Designing a minibinder for a bacterial aromatic ring hydroxylase

Target sequence: MTTGTITDERVREALRTVKDPELNLNIIDLGLVYDVEVEDGNVHIAMTLTSPGCPAGPLILNDIHKTLRPLEGVKDVDVEIVWEPYWTPEKIDPKVRAMLGF

Starting binder sequence: SNNDDEMEKEKIKVGLALVRILIRQLRFARKQGKDSEDERMRKLRRLAYEILRKIEGEVERHPEFRKEFEKLKKEVDEFN

Predicted structure:
């Protein structure tokens, strides 16, 4: 047990429960999360969506906050949506990609 | 075996989901003025067809996915 210190590893583990509601795949496996930084309980996430204006975007963002805010050690959660680099299938988790043979 | 059936269904679901993502990207690129000759558009279409080809055999064994498979293929065709 950490003494109330949240880590990027714990954040990533929690984010595996956050799914794109249309795809039923979690945002970590989809490769949507580009970076997680934790500083003194302040969580910063750099991530993308499969396209600008994606209707799942607000739902995913809400689910991220609902998932992370109750975690011990989390003071604040900031999610930055970035568009560079654009998401490609190569960003999908290797185990998931292997299922499709690429 | 039952494990093989569930793995095949999961492969189909993941493949269809990826094609849906690629269609989202195709629609956005077209809205931004790209046409079928654009290199990005061509790469997205090629990948979508490759994924559809990779799951086609499994879809034949699991007909509950056939309607969506054909719908998505038709949607990709519209970007040619």

Every structure and binding outcome here is predicted from a computed model of the interface, not measured.

What does S36P do in the binder's loop? It is predicted to make no real difference. Neither serine nor proline holds a contact with the target, although binder Q25 loses a hydrogen bond to the backbone of target W87. The starting design remains the parent sequence.

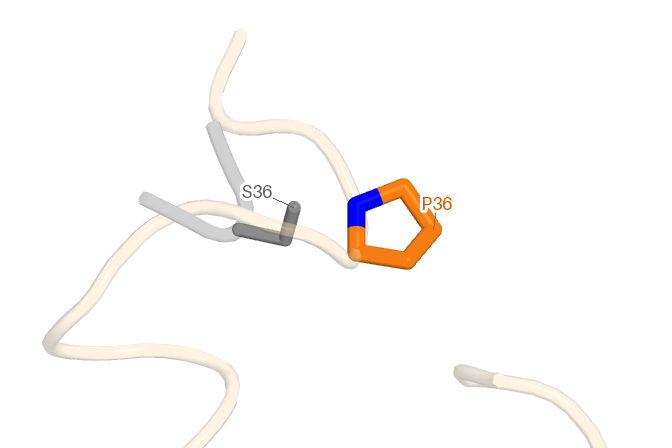
S36P, with no target residue near enough to draw; close-ups show old side chains in gray, new ones in orange and target residues in blue. In every panel, a dashed line is a polar contact in that particular model; only those that persist from model to model count as bonds in the text.

How about K11R, in the binder's first helix? The predicted effect is neutral, and K11 stays. Lysine lies against target M99 and L100, while arginine keeps M99, adds a hydrogen bond to its backbone and gives up L100. The gain and loss may cancel.

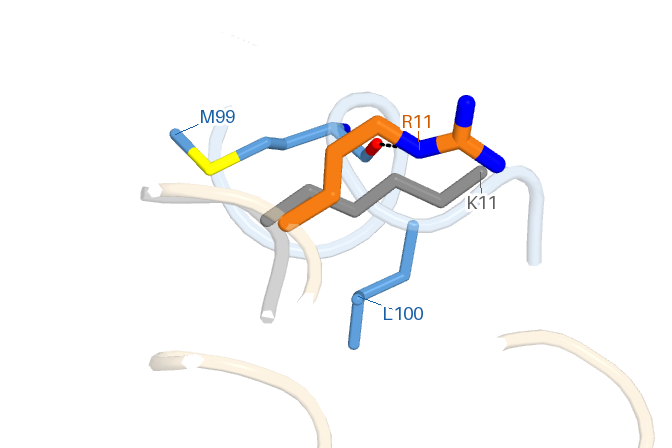
K11R beside target M99 and L100.

Does it matter if S36P comes with E37Q? Predicted stability is essentially unchanged, and neither is kept. The pair stiffens the loop and removes a charge, but neither position engages the target before or after.

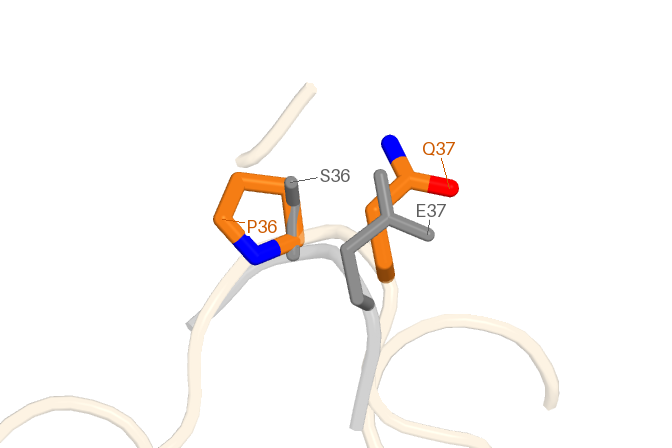
S36P and E37Q, with no target residue close enough to show.

What happens when I21V trims one carbon from the first helix? This is predicted to stabilize the complex greatly, giving a new parent sequence. Valine keeps isoleucine's contacts with target T50 and W87 but loses L23, and the whole binder shifts. Binder E10, K11 and V14 leave target M99, K11 reaches G101 and F102, and binder L18 meets L23. The benefit probably comes from this new seating more than from valine's own contacts.

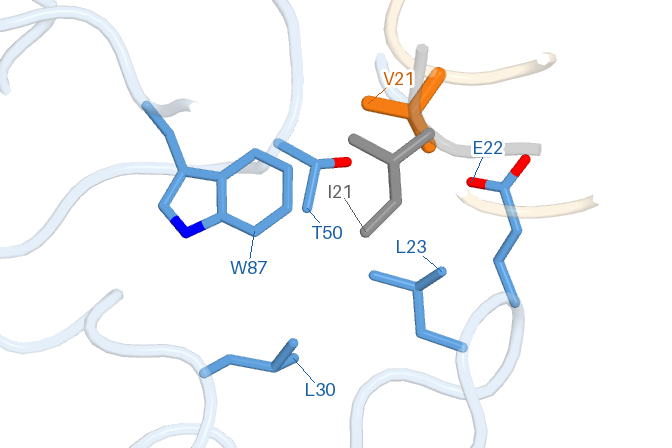
I21V among target E22, L23, L30, T50 and W87.

Can leucine stand in for phenylalanine, as in F28L? The predicted effect is negative, so F28 stays. Both side chains, on the first helix, rest on target P52. A flat aromatic face stacks well on a proline ring, and branched leucine probably covers it less well.

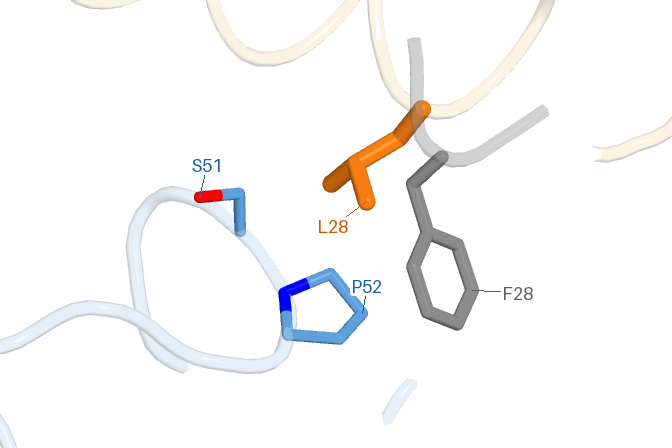
F28L next to target S51 and P52.

And the opposite exchange, L18F? It is predicted to destabilize the complex severely and is dropped. Leucine, midway along the first helix, sits against target L23 and P89. With phenylalanine, no reliable binding arrangement emerges, so there are no new contacts to read. The rigid ring may not fit this hydrophobic space.

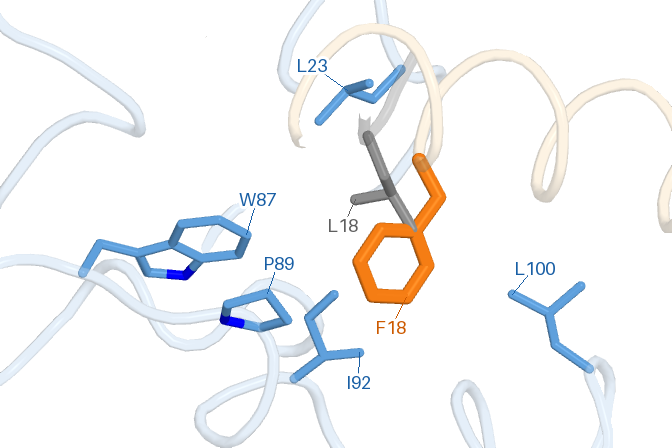
L18F surrounded by target L23, W87, P89, I92 and L100.

What follows from K11E and L22F together in the first helix? The pair is predicted to destabilize the complex, and the parent sequence stands. Position 11 reverses charge and trades target G101 and F102 for M99. Position 22, which touched only target P89, now also reaches W87 and I92. But the binder shifts: its L18 leaves target L23 and P89 for L25, and its R24 loses a hydrogen bond to target S51. Either change could be responsible, and added contacts at one position evidently need not help the whole.

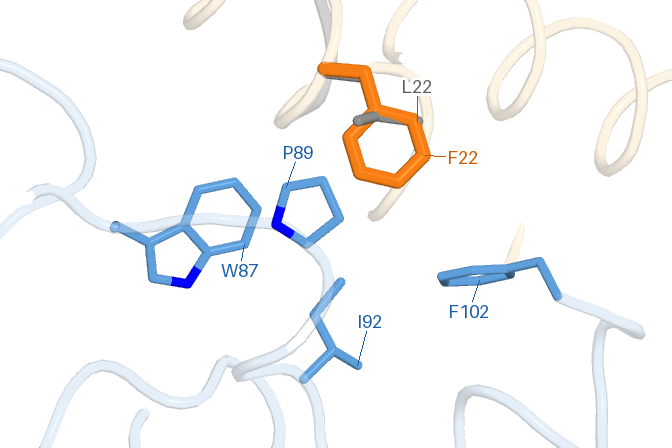
L22F near target W87, P89, I92 and F102, with the old binder laid onto the new pose.

Turning to the second helix, how do R40E and L47V fare? Their predicted effect is negative, and both are discarded. Binder R40 forms a salt bridge with target E84 and leans on Y86; glutamate loses the bridge and only grazes Y86. Binder L47 contacts target T88 and E90, whereas the shorter valine touches P89 instead. Replacing an attraction with like charges is a plausible cause, though the two changes cannot be separated.

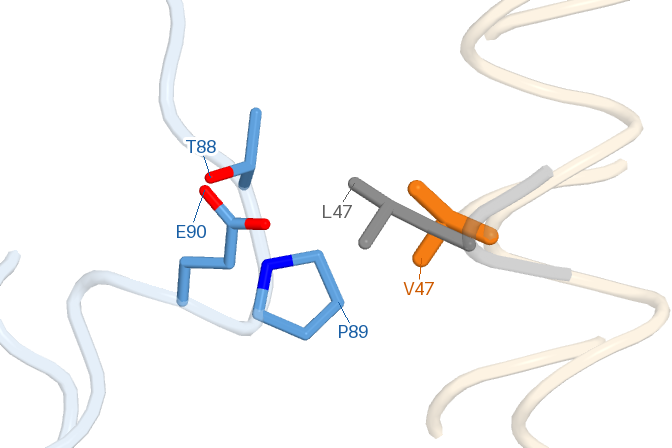
L47V beside target T88, P89 and E90.

What about I51Y, further along that helix? The predicted effect is positive, and Y51 joins the parent sequence. Tyrosine has the same target partners as isoleucine, P89 and F102, but its ring may suit a proline and another aromatic ring better. Meanwhile binder K11 gains a hydrogen bond to the backbone of target G101, and binder K54 loses one to that of F102.

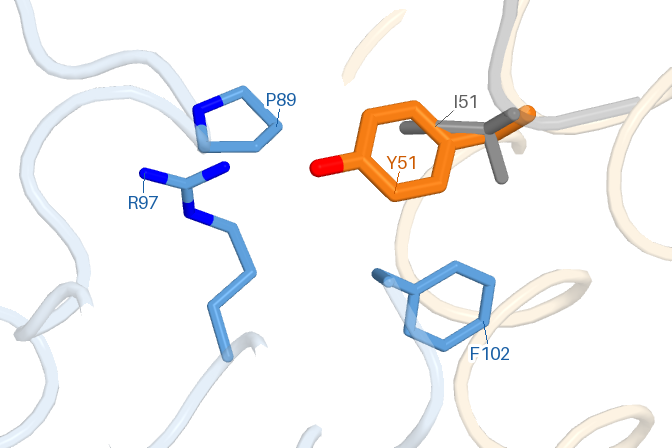
I51Y with target P89, R97 and F102.

Suppose V14I is combined with V21I, which restores the original residue? Together they are predicted to stabilize the complex, and both carry forward. Position 14 keeps target L100 and F102, while position 21 adds E22 and L23 to T50 and W87. Either extra carbon could be helping. Since removing this carbon at 21 was favorable earlier, its value seems to depend on the binder's seating and the surrounding sequence.

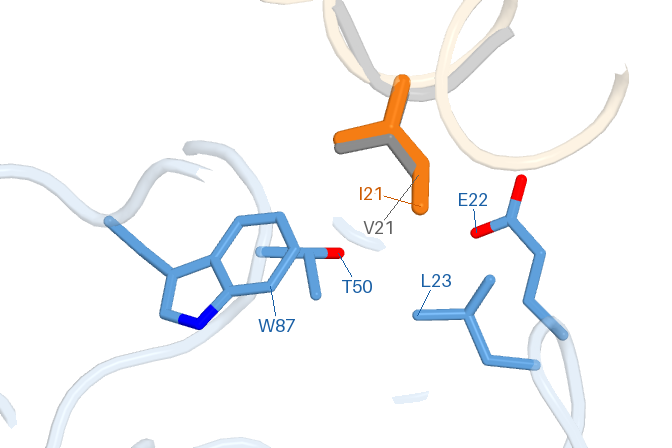
V21I against target E22, L23, T50 and W87.

How does L18F behave in this updated parent sequence? The predicted effect is strongly negative, and leucine stays. Once more, a side chain nestled against target L23 and P89 is replaced and no dependable pose results. Seeing this in two backgrounds strengthens the inference that the site has no room for the ring.

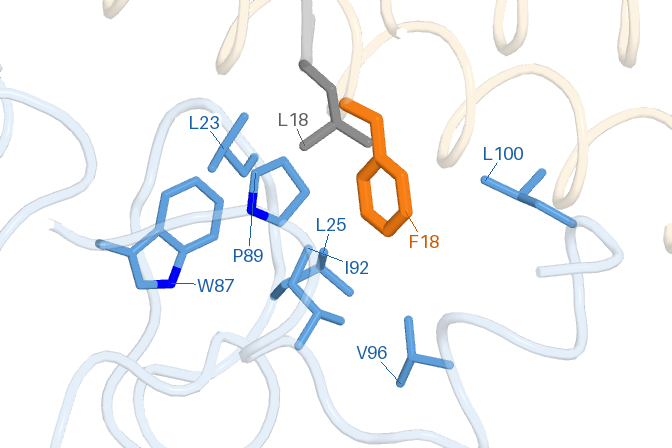
L18F amid target L23, L25, W87, P89, I92, V96 and L100.

What do E10L and A29G do at opposite ends of the first helix? They are predicted to stabilize the complex, and both enter the parent sequence. Glutamate at 10 had no lasting contact, whereas leucine meets target L100, and binder L18 also gains target I92. Position 29 stays clear of the target either way. Extending the hydrophobic patch is an attractive explanation, but neither change is tested alone.

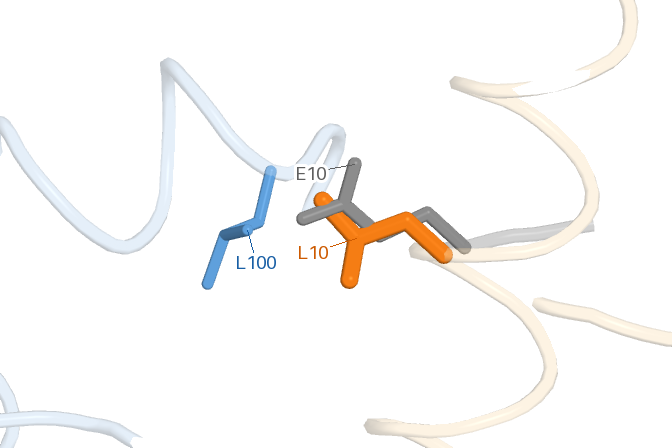
E10L beside target L100.

Does R46Y in the second helix alter anything? The predicted effect is negligible, so R46 remains. Arginine only brushes target E90, and tyrosine finds no steady partner. Binder I14 also loses target F102, with no evident cost overall.

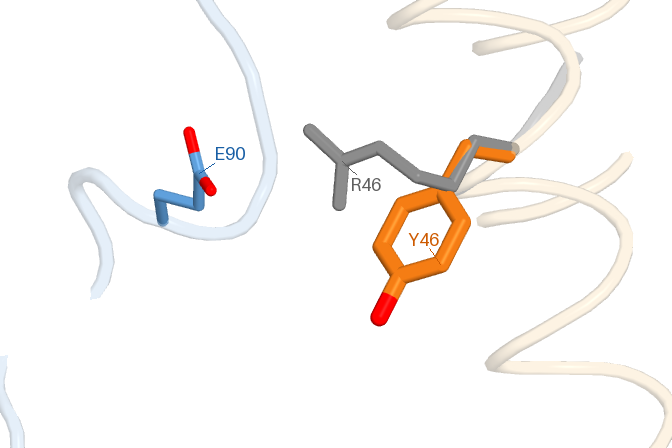
R46Y near target E90.

What if the first helix takes both R20H and I21F? The design is predicted to destabilize the complex sharply and is set aside. Binder R20 had only a glancing contact with target E22, but I21 fitted among E22, L23, T50 and W87. No trustworthy pose remains. Crowding by phenylalanine is a reasonable suspicion, although histidine may contribute.

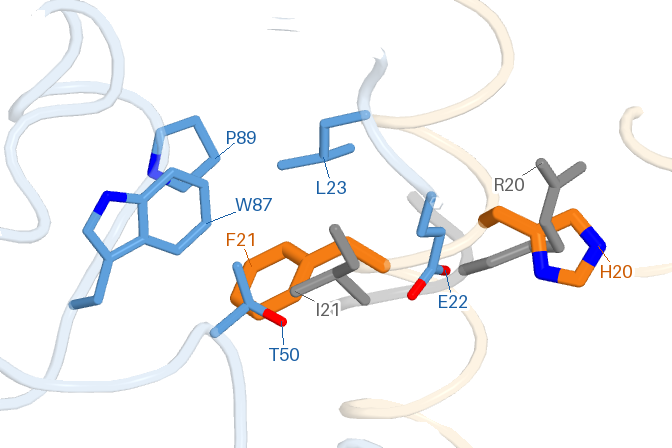
I21F and R20H with target E22, L23, T50, W87 and P89.

And I14V paired with R53E? Predicted stability holds about level, and the parent sequence is retained. Valine reaches target L100 and F102 just as isoleucine does, and position 53, in the second helix, makes no steady contact with either charge. This hints that position 21 supplied more of the earlier joint gain than position 14.

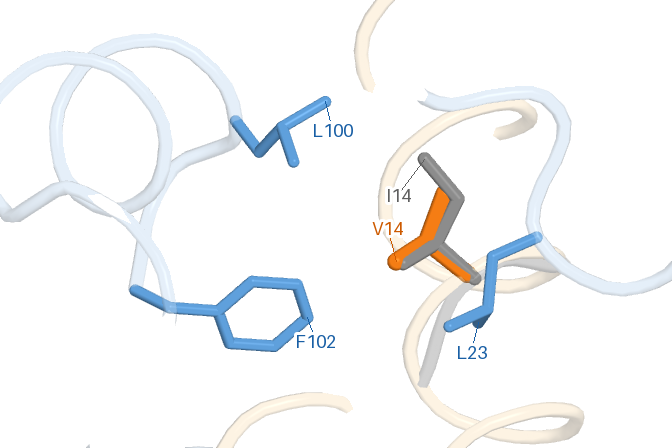
I14V near target L23, L100 and F102.

What comes of L10I with R24Y, both in the first helix? The predicted effect is negative, and neither is adopted. Isoleucine loses leucine's contact with target L100. Binder R24 had a salt bridge with target E22 and a hydrogen bond to S51; tyrosine instead rests on S51 and hydrogen-bonds to the backbone of P52, while binder Q25 loses S51. The lost charge pair, the lost hydrophobic contact or both may account for the result.

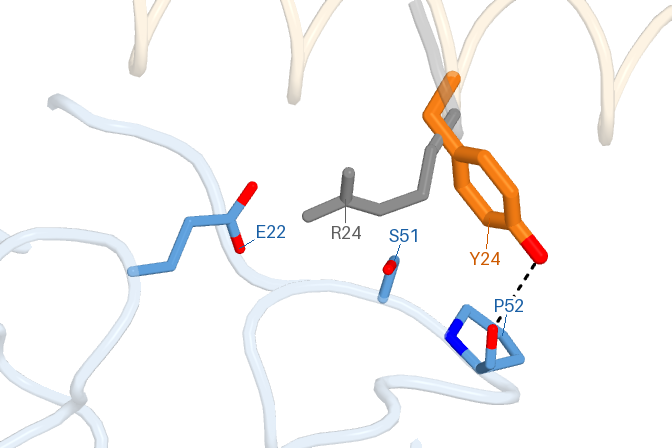
R24Y with target E22, S51 and P52.

The best design overall is the one that took E10L and A29G. It differs from the start by E10L, V14I, A29G and I51Y, with position 21 back at isoleucine. It is predicted to form a far more stable complex, and its interface is modelled with confidence.

Final binder sequence: SNNDDEMEKLKIKIGLALVRILIRQLRFGRKQGKDSEDERMRKLRRLAYEYLRKIEGEVERHPEFRKEFEKLKKEVDEFN

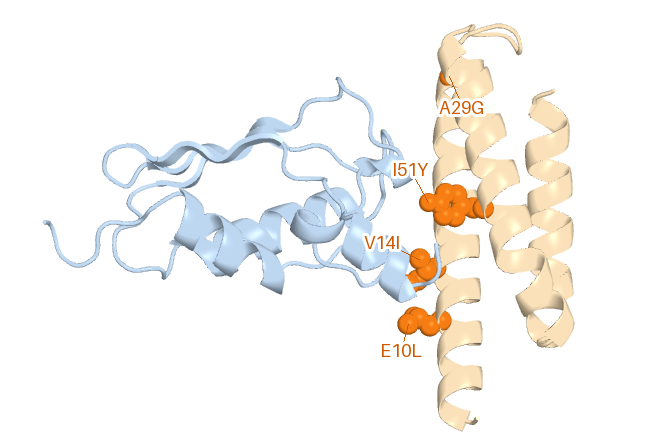
The whole final complex, with the target in pale blue, the binder in pale orange and side chains that differ from the start as orange spheres.

So what does this target want? The predictions favor an aliphatic stripe along the binder's first helix: leucine at 10 against target L100, isoleucine or valine at 14 against L100 and F102, leucine at 18 against L23, P89 and I92, and isoleucine or valine at 21, depending on context, against T50 and W87. They favor aromatic rings at binder 28, over target P52, and at 51, against P89 and F102.

Around this core, the favored design pairs binder R24, R40 and K43 with target E22, E84 and E90, respectively. Binder K11 hydrogen-bonds to the backbone of target G101, and Q25 to those of T50 and W87, while binder L44 covers target Y86 and L47 meets T88 and E90.

The predictions argue most clearly against phenylalanine at binder 18, and also against leucine at 28. On evidence from paired changes only, they discourage phenylalanine at 21 or 22, glutamate at 11 or 40, tyrosine at 24, isoleucine at 10 and valine at 47. The changes tried at binder 36, 37, 46 and 53, which have little or no contact with the target, offer no predicted gain.